Q: A phenylalanine stands out among the leucines and arginines on one face of this target, a four helix bundle protein from Rubripirellula lacrimiformis.

The target is: MKPNDLSERLLEFAVRMGKVVDALPDTRLGKHIAGQLVRSATSPAPNIEEACAAESRRDFIHEVRIVLNELRETRCWIKLIMRSDLLPESKNG

The starting minibinder, 65 residues long, is: DEDEIDLEDIFDELDILEVVASLAERQAEEDEDSGGPFDFREFARALLRAIEALMRRRRRRRRRR

This is the structural model for those sequences.
């Protein structure tokens, strides 16, 4: 069994999201999203580890639901970043 | 010069992560109803492997026309 496969993947995702946060502008909206995104993108990994350590199915389900909620919130913040054009182009034009 | 922020790749990863977590939740709920012991680690491992195989096929398909 590799319970760490999902946890490691979530950690790698959180690292990527840190780069997104660092690229956000220093505006009211950019600062707000940066704080929210940092929290929502970094929370799933430890919650999956809590799920793996759960002593009951109900505790496991509870932790996984938190992960799902945080992933859905993260998606929403990234959509807002896109719609608000908050990321600079990192590619050559 | 590195391409560090790729929104398409980020959404692909979110798709994988959310599907895996959603299936884990649903399988645990179904096993609870059956009353049998639940081995989250074995379930998560098998599910992640299946999703990774599906995503490898998805990447090959995107390179085709």
């Amino acid at each position: 069994m590799k319970p760490n496969d999902l946890s490691e993947r979530l950690l790698e995702f959180a690292v990527r999201m840190g780069k997104v946060v660092d690229a956000l502008p220093d505006t009211r909206l950019g600062k707000h999203i940066a704080g929210q995104l940092v929290r929502s993108a970094t929370s799933p990994a430890p919650n999956i580890e809590e799920a793996c350590a759960a002593e009951s199915r109900r505790d496991f389900i509870h932790e996984v639901r938190i992960v799902l909620n945080e992933l859905r919130e993260t998606r929403c913040w990234i959509k807002l970043i896109m719609r608000s054009d908050l990321l600079p182009e990192s590619k050559n034009g | 010069d590195e391409d560090e922020i790729d929104l398409e790749d980020i959404f692909d990863e979110l798709d994988i992560l959310e599907v895996v977590a959603s299936l884990a939740e649903r399988q645990a709920e179904e096993d609870e109803d059956s009353g049998g012991p639940f081995d989250f680690r074995e379930f998560a491992r098998a599910l992640l492997r299946a999703i990774e195989a599906l995503m490898r096929r998805r990447r090959r398909r995107r390179r085709r026309r």

How do the two meet?

A: That residue is the target's Phe60, at one end of a hydrophobic strip running past Leu68 and Leu71 to Phe13 and Met82. The binder lays its first helix along the strip, then turns through a loop into a second helix. All the structures and binding effects here come from computation rather than measurement.

Q: Is the mutant with Phe38Met and Phe40Asp worse at binding than the starting design?

A: No, they're predicted to be comparable, so the start remains the running best. Both binder phenylalanines, one in the loop and one in the second helix, lean on target Phe60. Their replacements engage target Arg57, Met38 through a backbone hydrogen bond and Asp40 through a salt bridge. Polar gains may offset the lost aromatic contact.

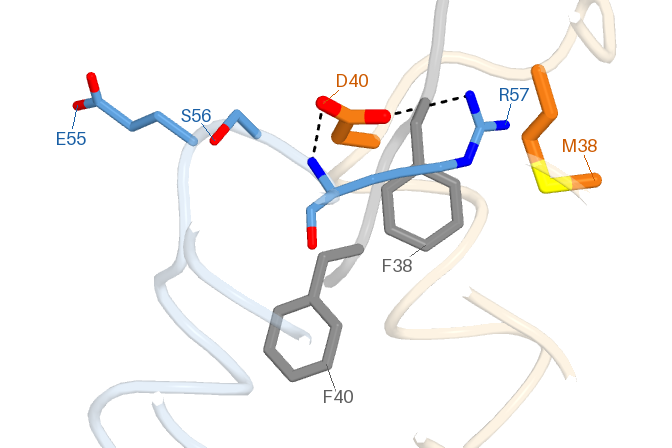
Phe38Met and Phe40Asp near target Glu55, Ser56 and Arg57, with the old binder laid onto the new pose, old side chains gray, new ones orange and target residues blue. Dashes in these pictures mark polar contacts in a single prediction; the description keeps to bonds found in a majority of the models.

Q: Give me a call on Val20Glu: keep, cut, or indifferent?

A: Cut; predicted binding worsens sharply. The binder's Val20, in the first helix, rests against target Leu6. The mutant has no reliable placement on the target, so its contacts are unknown, but a carboxylate probably pays heavily for shedding water beside a leucine.

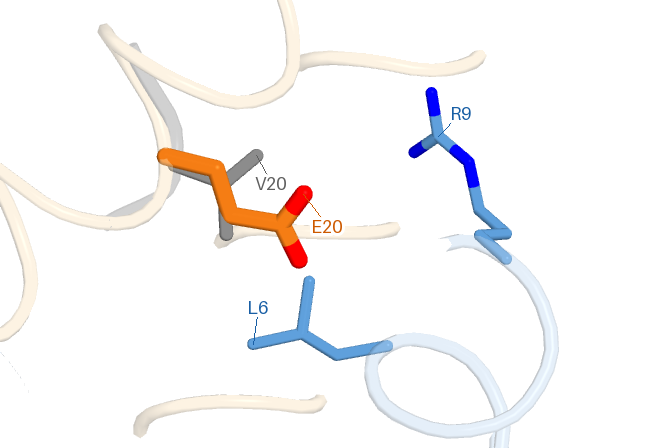
Val20Glu with target Leu6 and Arg9.

Q: What would you expect if Ala24Glu were applied to the binder?

A: Expect much weaker binding. Ala24 sets its methyl group from the first helix against target Phe60, and with glutamate no convincing complex emerges. The likely reason is that this nonpolar spot cannot accommodate a longer, charged side chain.

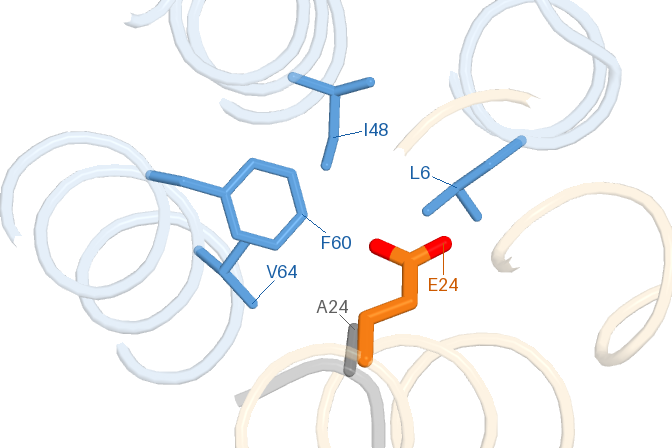
Ala24Glu with target Leu6, Ile48, Phe60 and Val64.

Q: Does the binder bind the target better with Asp3Glu?

A: No, about the same in the prediction. Asp3, in the binder's opening loop, has no lasting partner, and the longer glutamate only grazes target Lys19. Binder Leu48 also loses touch with target Asp5. Such peripheral contacts seem to count for little.

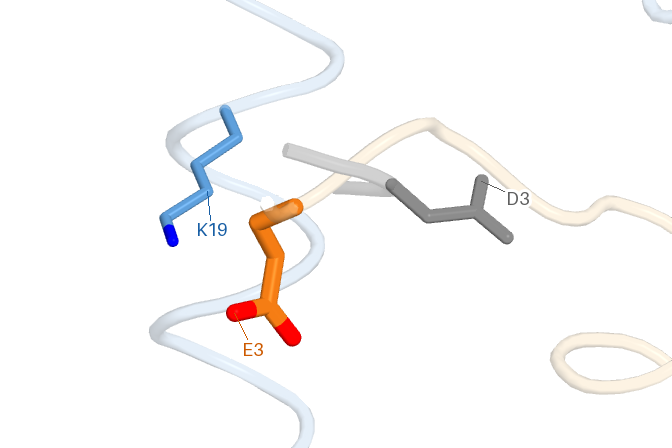
Asp3Glu with target Lys19, the old binder laid onto the new pose.

Q: If the binder carried Glu42Trp, would its binding get stronger?

A: No, modelled binding would stay about the same. Glu42, in the second helix, makes no consistent contact, whereas tryptophan reaches target Phe60. But binder Phe40 gives up that same ring, so one aromatic contact may simply replace another.

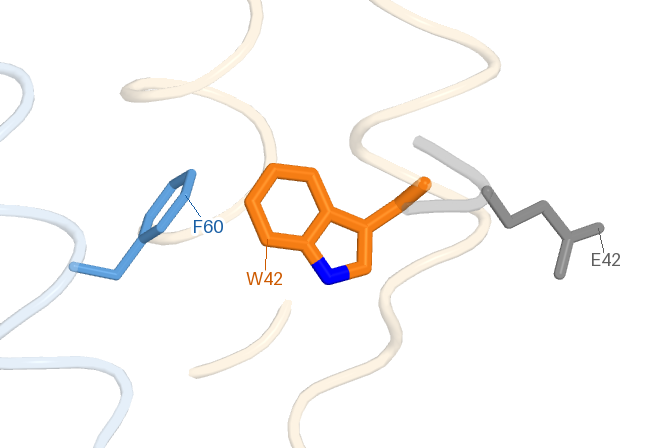
Glu42Trp with target Phe60, the old binder laid onto the new pose.

Q: Does Glu25Ala strengthen how the binder holds onto the target?

A: Yes, it strengthens predicted binding, and this mutant becomes the running best. Glu25, in the first helix, forms a salt bridge with target Arg65. Alanine gives that up and sits against target Val64, while binder Arg45 picks up target Asn4. A small, helix-favoring residue may fit this edge of the strip well enough to outweigh the lost charge pair.

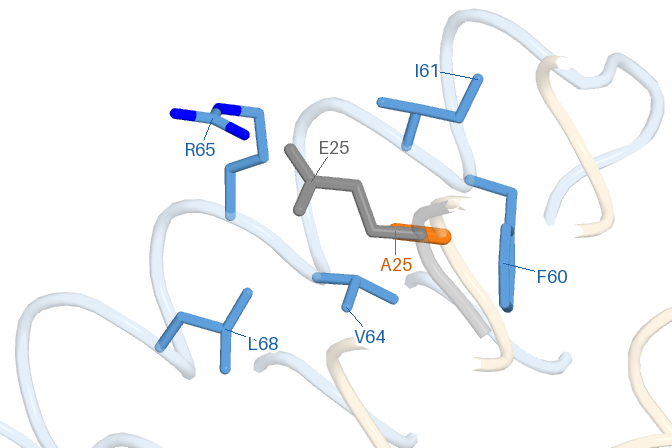
Glu25Ala with target Phe60, Ile61, Val64, Arg65 and Leu68.

Q: Is the mutant with Ala21His and Leu48Tyr worse at binding than the running best?

A: Yes, it's predicted to be worse, so both swaps are dropped. In the first helix, Ala21 touches target Leu68, while histidine also pushes among Leu6, Leu10, Ile48, Val64 and Val67. In the second, position 48 trades target Asn4, Asp5 and Arg9 for Met1. Burying a polar ring among hydrophobic residues could cost more than the added contacts repay, though either swap may be responsible.

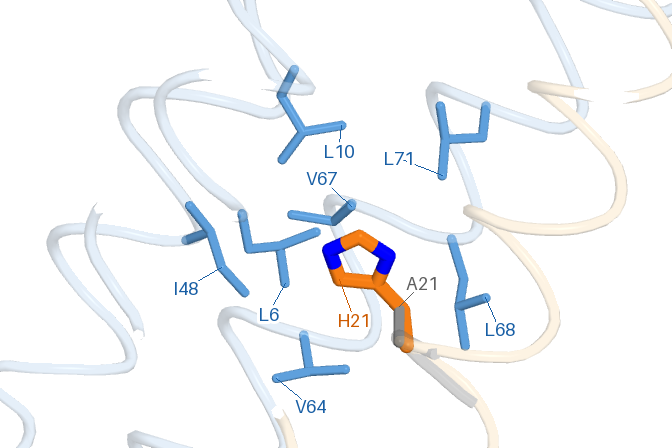
Ala21His with target Leu6, Leu10, Ile48, Val64, Val67 and Leu68.

Q: Give me a call on Glu32Gly with Phe40Tyr: keep, cut, or indifferent?

A: Indifferent; computed binding is flat, and the running best stays. The binder's loop residue 32 exchanges a salt bridge with target Arg58 for a backbone hydrogen bond to Arg57. Tyrosine at 40 retains target Phe60, loses Cys52 and hydrogen bonds to Arg57. These look like even trades.

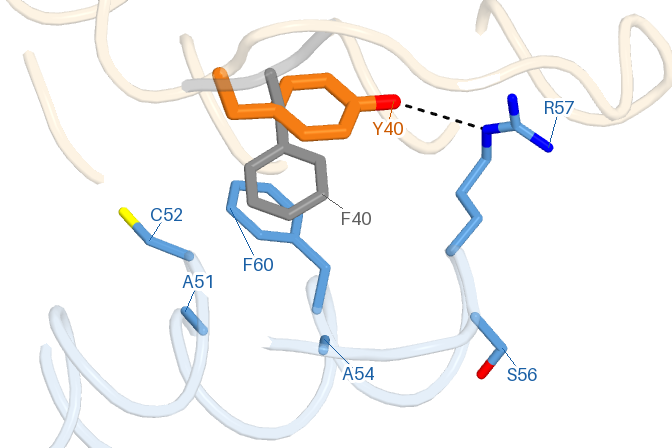
Phe40Tyr with target Cys52, Arg57, Phe60 and their neighbors.

Q: What would you expect from Ala25Ser?

A: Expect roughly unchanged binding, so alanine stays. Serine meets target Val64 just as alanine does. That suggests binder position 25 suits a small, uncharged side chain, with or without a hydroxyl.

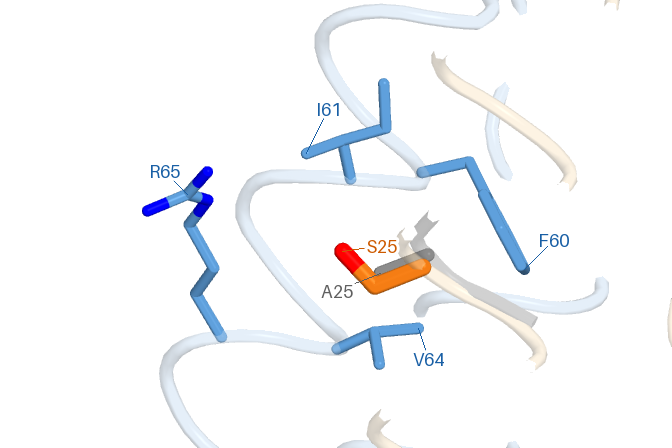
Ala25Ser with target Phe60, Ile61, Val64 and Arg65.

Q: Does the binder bind better with Arg45Asn?

A: Yes, better by prediction, and the swap joins Ala25 in the running best. Arg45, in the second helix, lies against target Asn4. Asparagine instead hydrogen bonds to target Asp5 and the backbone of Leu6, its short amide apparently well matched to the start of that target helix. Elsewhere, binder Phe43 gains target Phe60, while some first-helix contacts lapse, including Ala25's with target Val64.

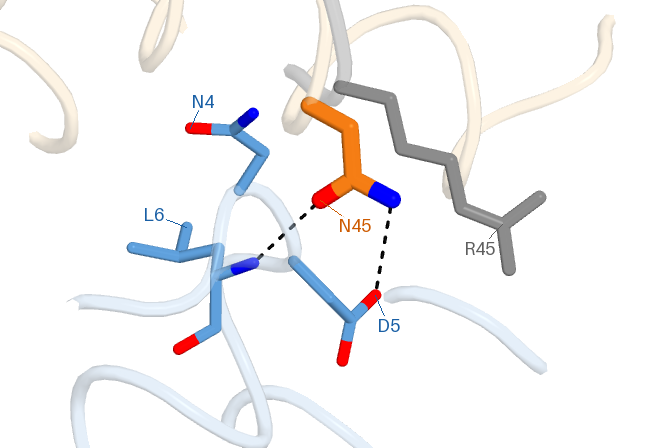
Arg45Asn with target Asn4, Asp5 and Leu6.

Q: If the binder carried Ala28Met and Ala44Leu, would its binding get stronger?

A: Yes, it's expected to get stronger, and both enter the running best. Late in the first helix, methionine keeps alanine's contacts with target Phe60 and Ile61 and adds Arg57. In the second, Ala44 only brushes target Leu6, whereas leucine nestles against Leu6, Ile48 and Phe60. Binder Arg41 gains a salt bridge to target Asp5, and binder Val20 loses target Leu6. Larger nonpolar side chains plausibly fill spare room around Phe60, but neither swap can be credited alone.

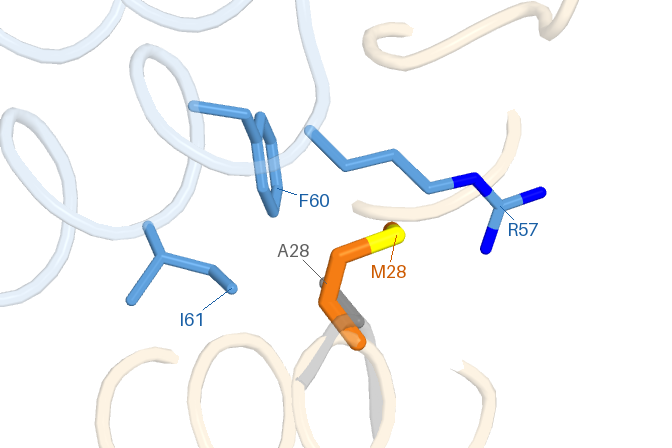
Ala28Met with target Arg57, Phe60 and Ile61.

Q: Does Glu2Phe strengthen the binder's hold?

A: No, predicted binding stays roughly where it was, and the swap is left out. Neither residue finds a stable partner from the binder's opening loop. A hydrophobic ring presumably offers little without a surface to cover.

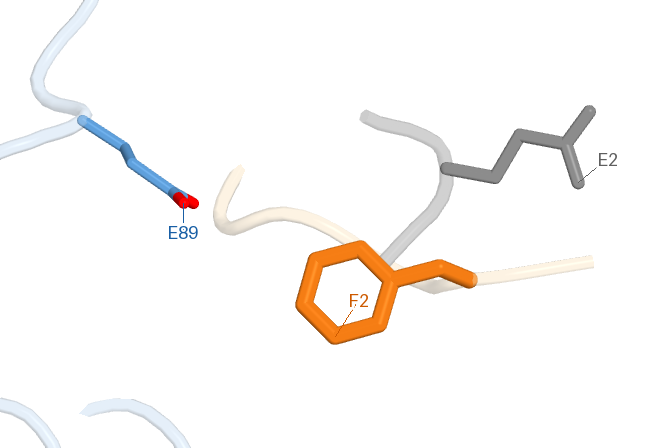
Glu2Phe with target Glu89.

Q: Is the mutant with Leu14Asn and Ser22Ala worse at binding than the running best?

A: Yes, far worse in the prediction, so it is discarded. In the first helix, Leu14 sits among target Phe13, Leu71 and Arg75, and Ser22 touches target Leu68. The mutant cannot be placed with any certainty. Putting a polar amide in leucine's hydrophobic seat is the likelier cause, although the two swaps aren't separated.

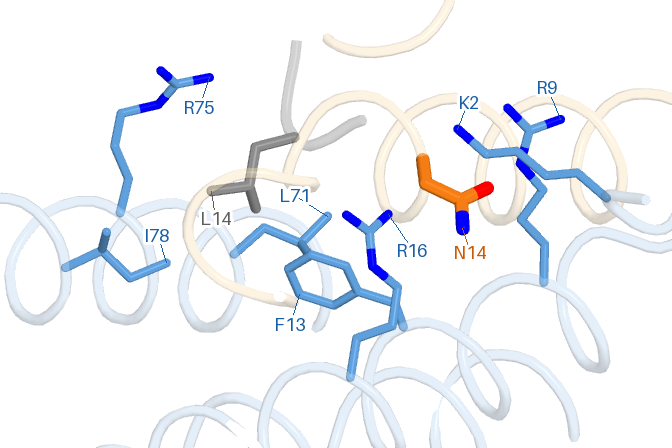
Leu14Asn laid onto the earlier design's pose, with target residues including Phe13, Leu71, Arg75 and Ile78.

Q: Your call on Gln27Glu: keep, cut, or indifferent?

A: Indifferent; modelled binding is flat, so glutamine stays. Position 27 is on the binder's first helix, but neither side chain engages the target, and the new charge probably remains in water.

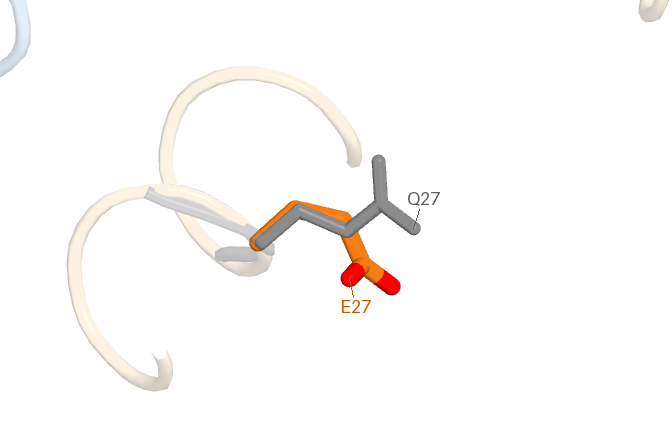
Gln27Glu, with no target residue close enough to be drawn.

Q: What would you expect if Phe11Leu and Leu17Phe were applied together?

A: Expect little change in binding, so neither is carried forward. Both lie in the first helix. Leucine at 11 keeps target Ile78 and Met82 but loses Arg75 and Lys79. Phenylalanine at 17 keeps target Leu10, Phe13 and Leu71 and adds Leu6 and Arg9. Both positions stay hydrophobic, so the swaps may each be harmless, or they may cancel.

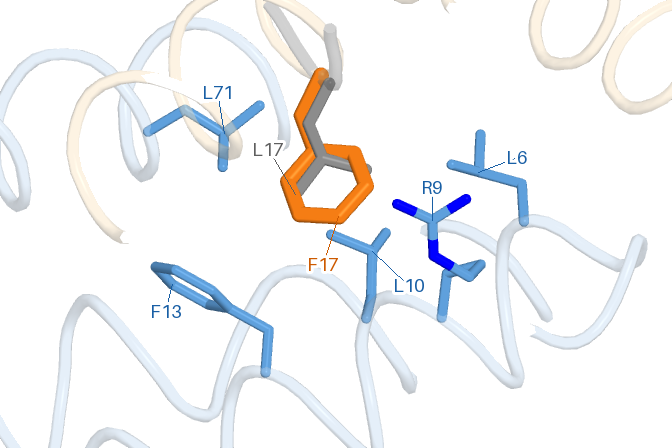
Leu17Phe with target Leu6, Arg9, Leu10, Phe13 and Leu71.

Q: Does the binder bind the target better with Val19Met?

A: No, it's computed to bind about the same, and valine stays. Neither residue holds a target contact from this first-helix position. Binder Val20 regains target Leu6 and binder Phe40 loses target Arg57, with no evident net effect.

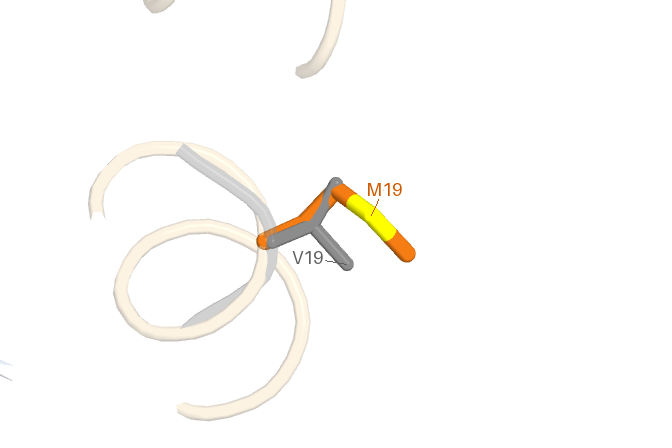
Val19Met, with no target residue near enough to be shown.

Q: If the binder carried Asp31Gly, would its binding get stronger?

A: No, predicted binding would hold about level, so the running best is unchanged. Asp31, at the end of the first helix, skims target Arg57. With glycine, both that position and binder Met28 make backbone hydrogen bonds to Arg57. The contacts don't explain why this brings no gain, though glycine's flexibility may carry a cost.

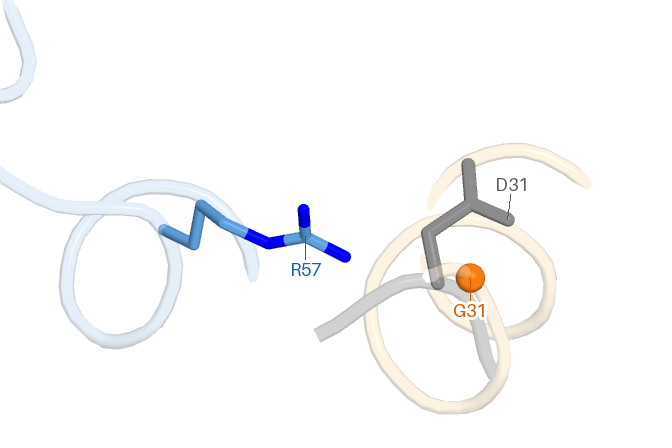
Asp31Gly with target Arg57.

Q: Which design comes out best overall?

A: The one carrying Glu25Ala, Ala28Met, Ala44Leu and Arg45Asn. It is predicted to bind far better than the start, with a confidently modelled interface.

Its sequence is: DEDEIDLEDIFDELDILEVVASLAARQMEEDEDSGGPFDFREFLNALLRAIEALMRRRRRRRRRR

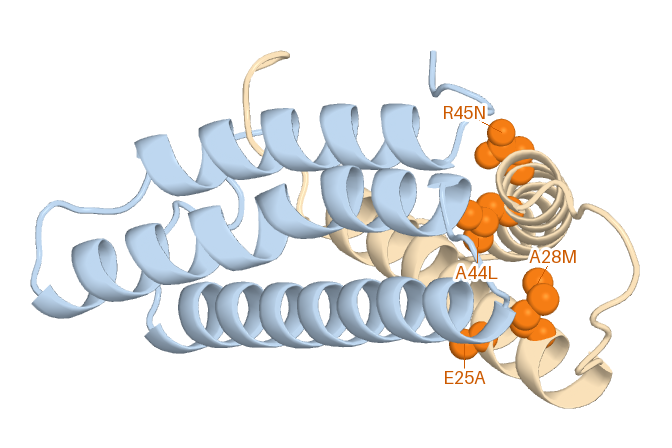
The whole final complex, with the target pale blue, the binder pale orange and side chains that differ from the start as orange spheres.

Q: So what does this target want from a binder?

A: The predictions favor a hydrophobic face on the first helix, with binder Ile10, Phe11, Leu14 and Leu17 covering the strip around target Phe13, Leu71 and Ile78. Along its rim, binder Asp9, Glu13, Asp15, Glu18 and Glu29 pair with target arginines, though no swap probes their worth. Mid-helix, the favored residues are compact and uncharged: valine at 20, alanine at 21 and 24, and alanine or serine at 25.

Around target Phe60, the predictions favor more nonpolar bulk, supplied jointly by binder Met28 and Leu44. At binder position 45 they favor a short amide that can hydrogen bond to target Asp5 and the Leu6 backbone.

They argue against glutamate at binder positions 20 and 24 and, less certainly because those swaps come in pairs, against asparagine at 14 or histidine at 21. Swaps at outlying positions such as 2, 3, 19 and 27 leave predicted binding about level, and an added contact seems to help only when its chemistry suits the surface and it outweighs whatever it displaces.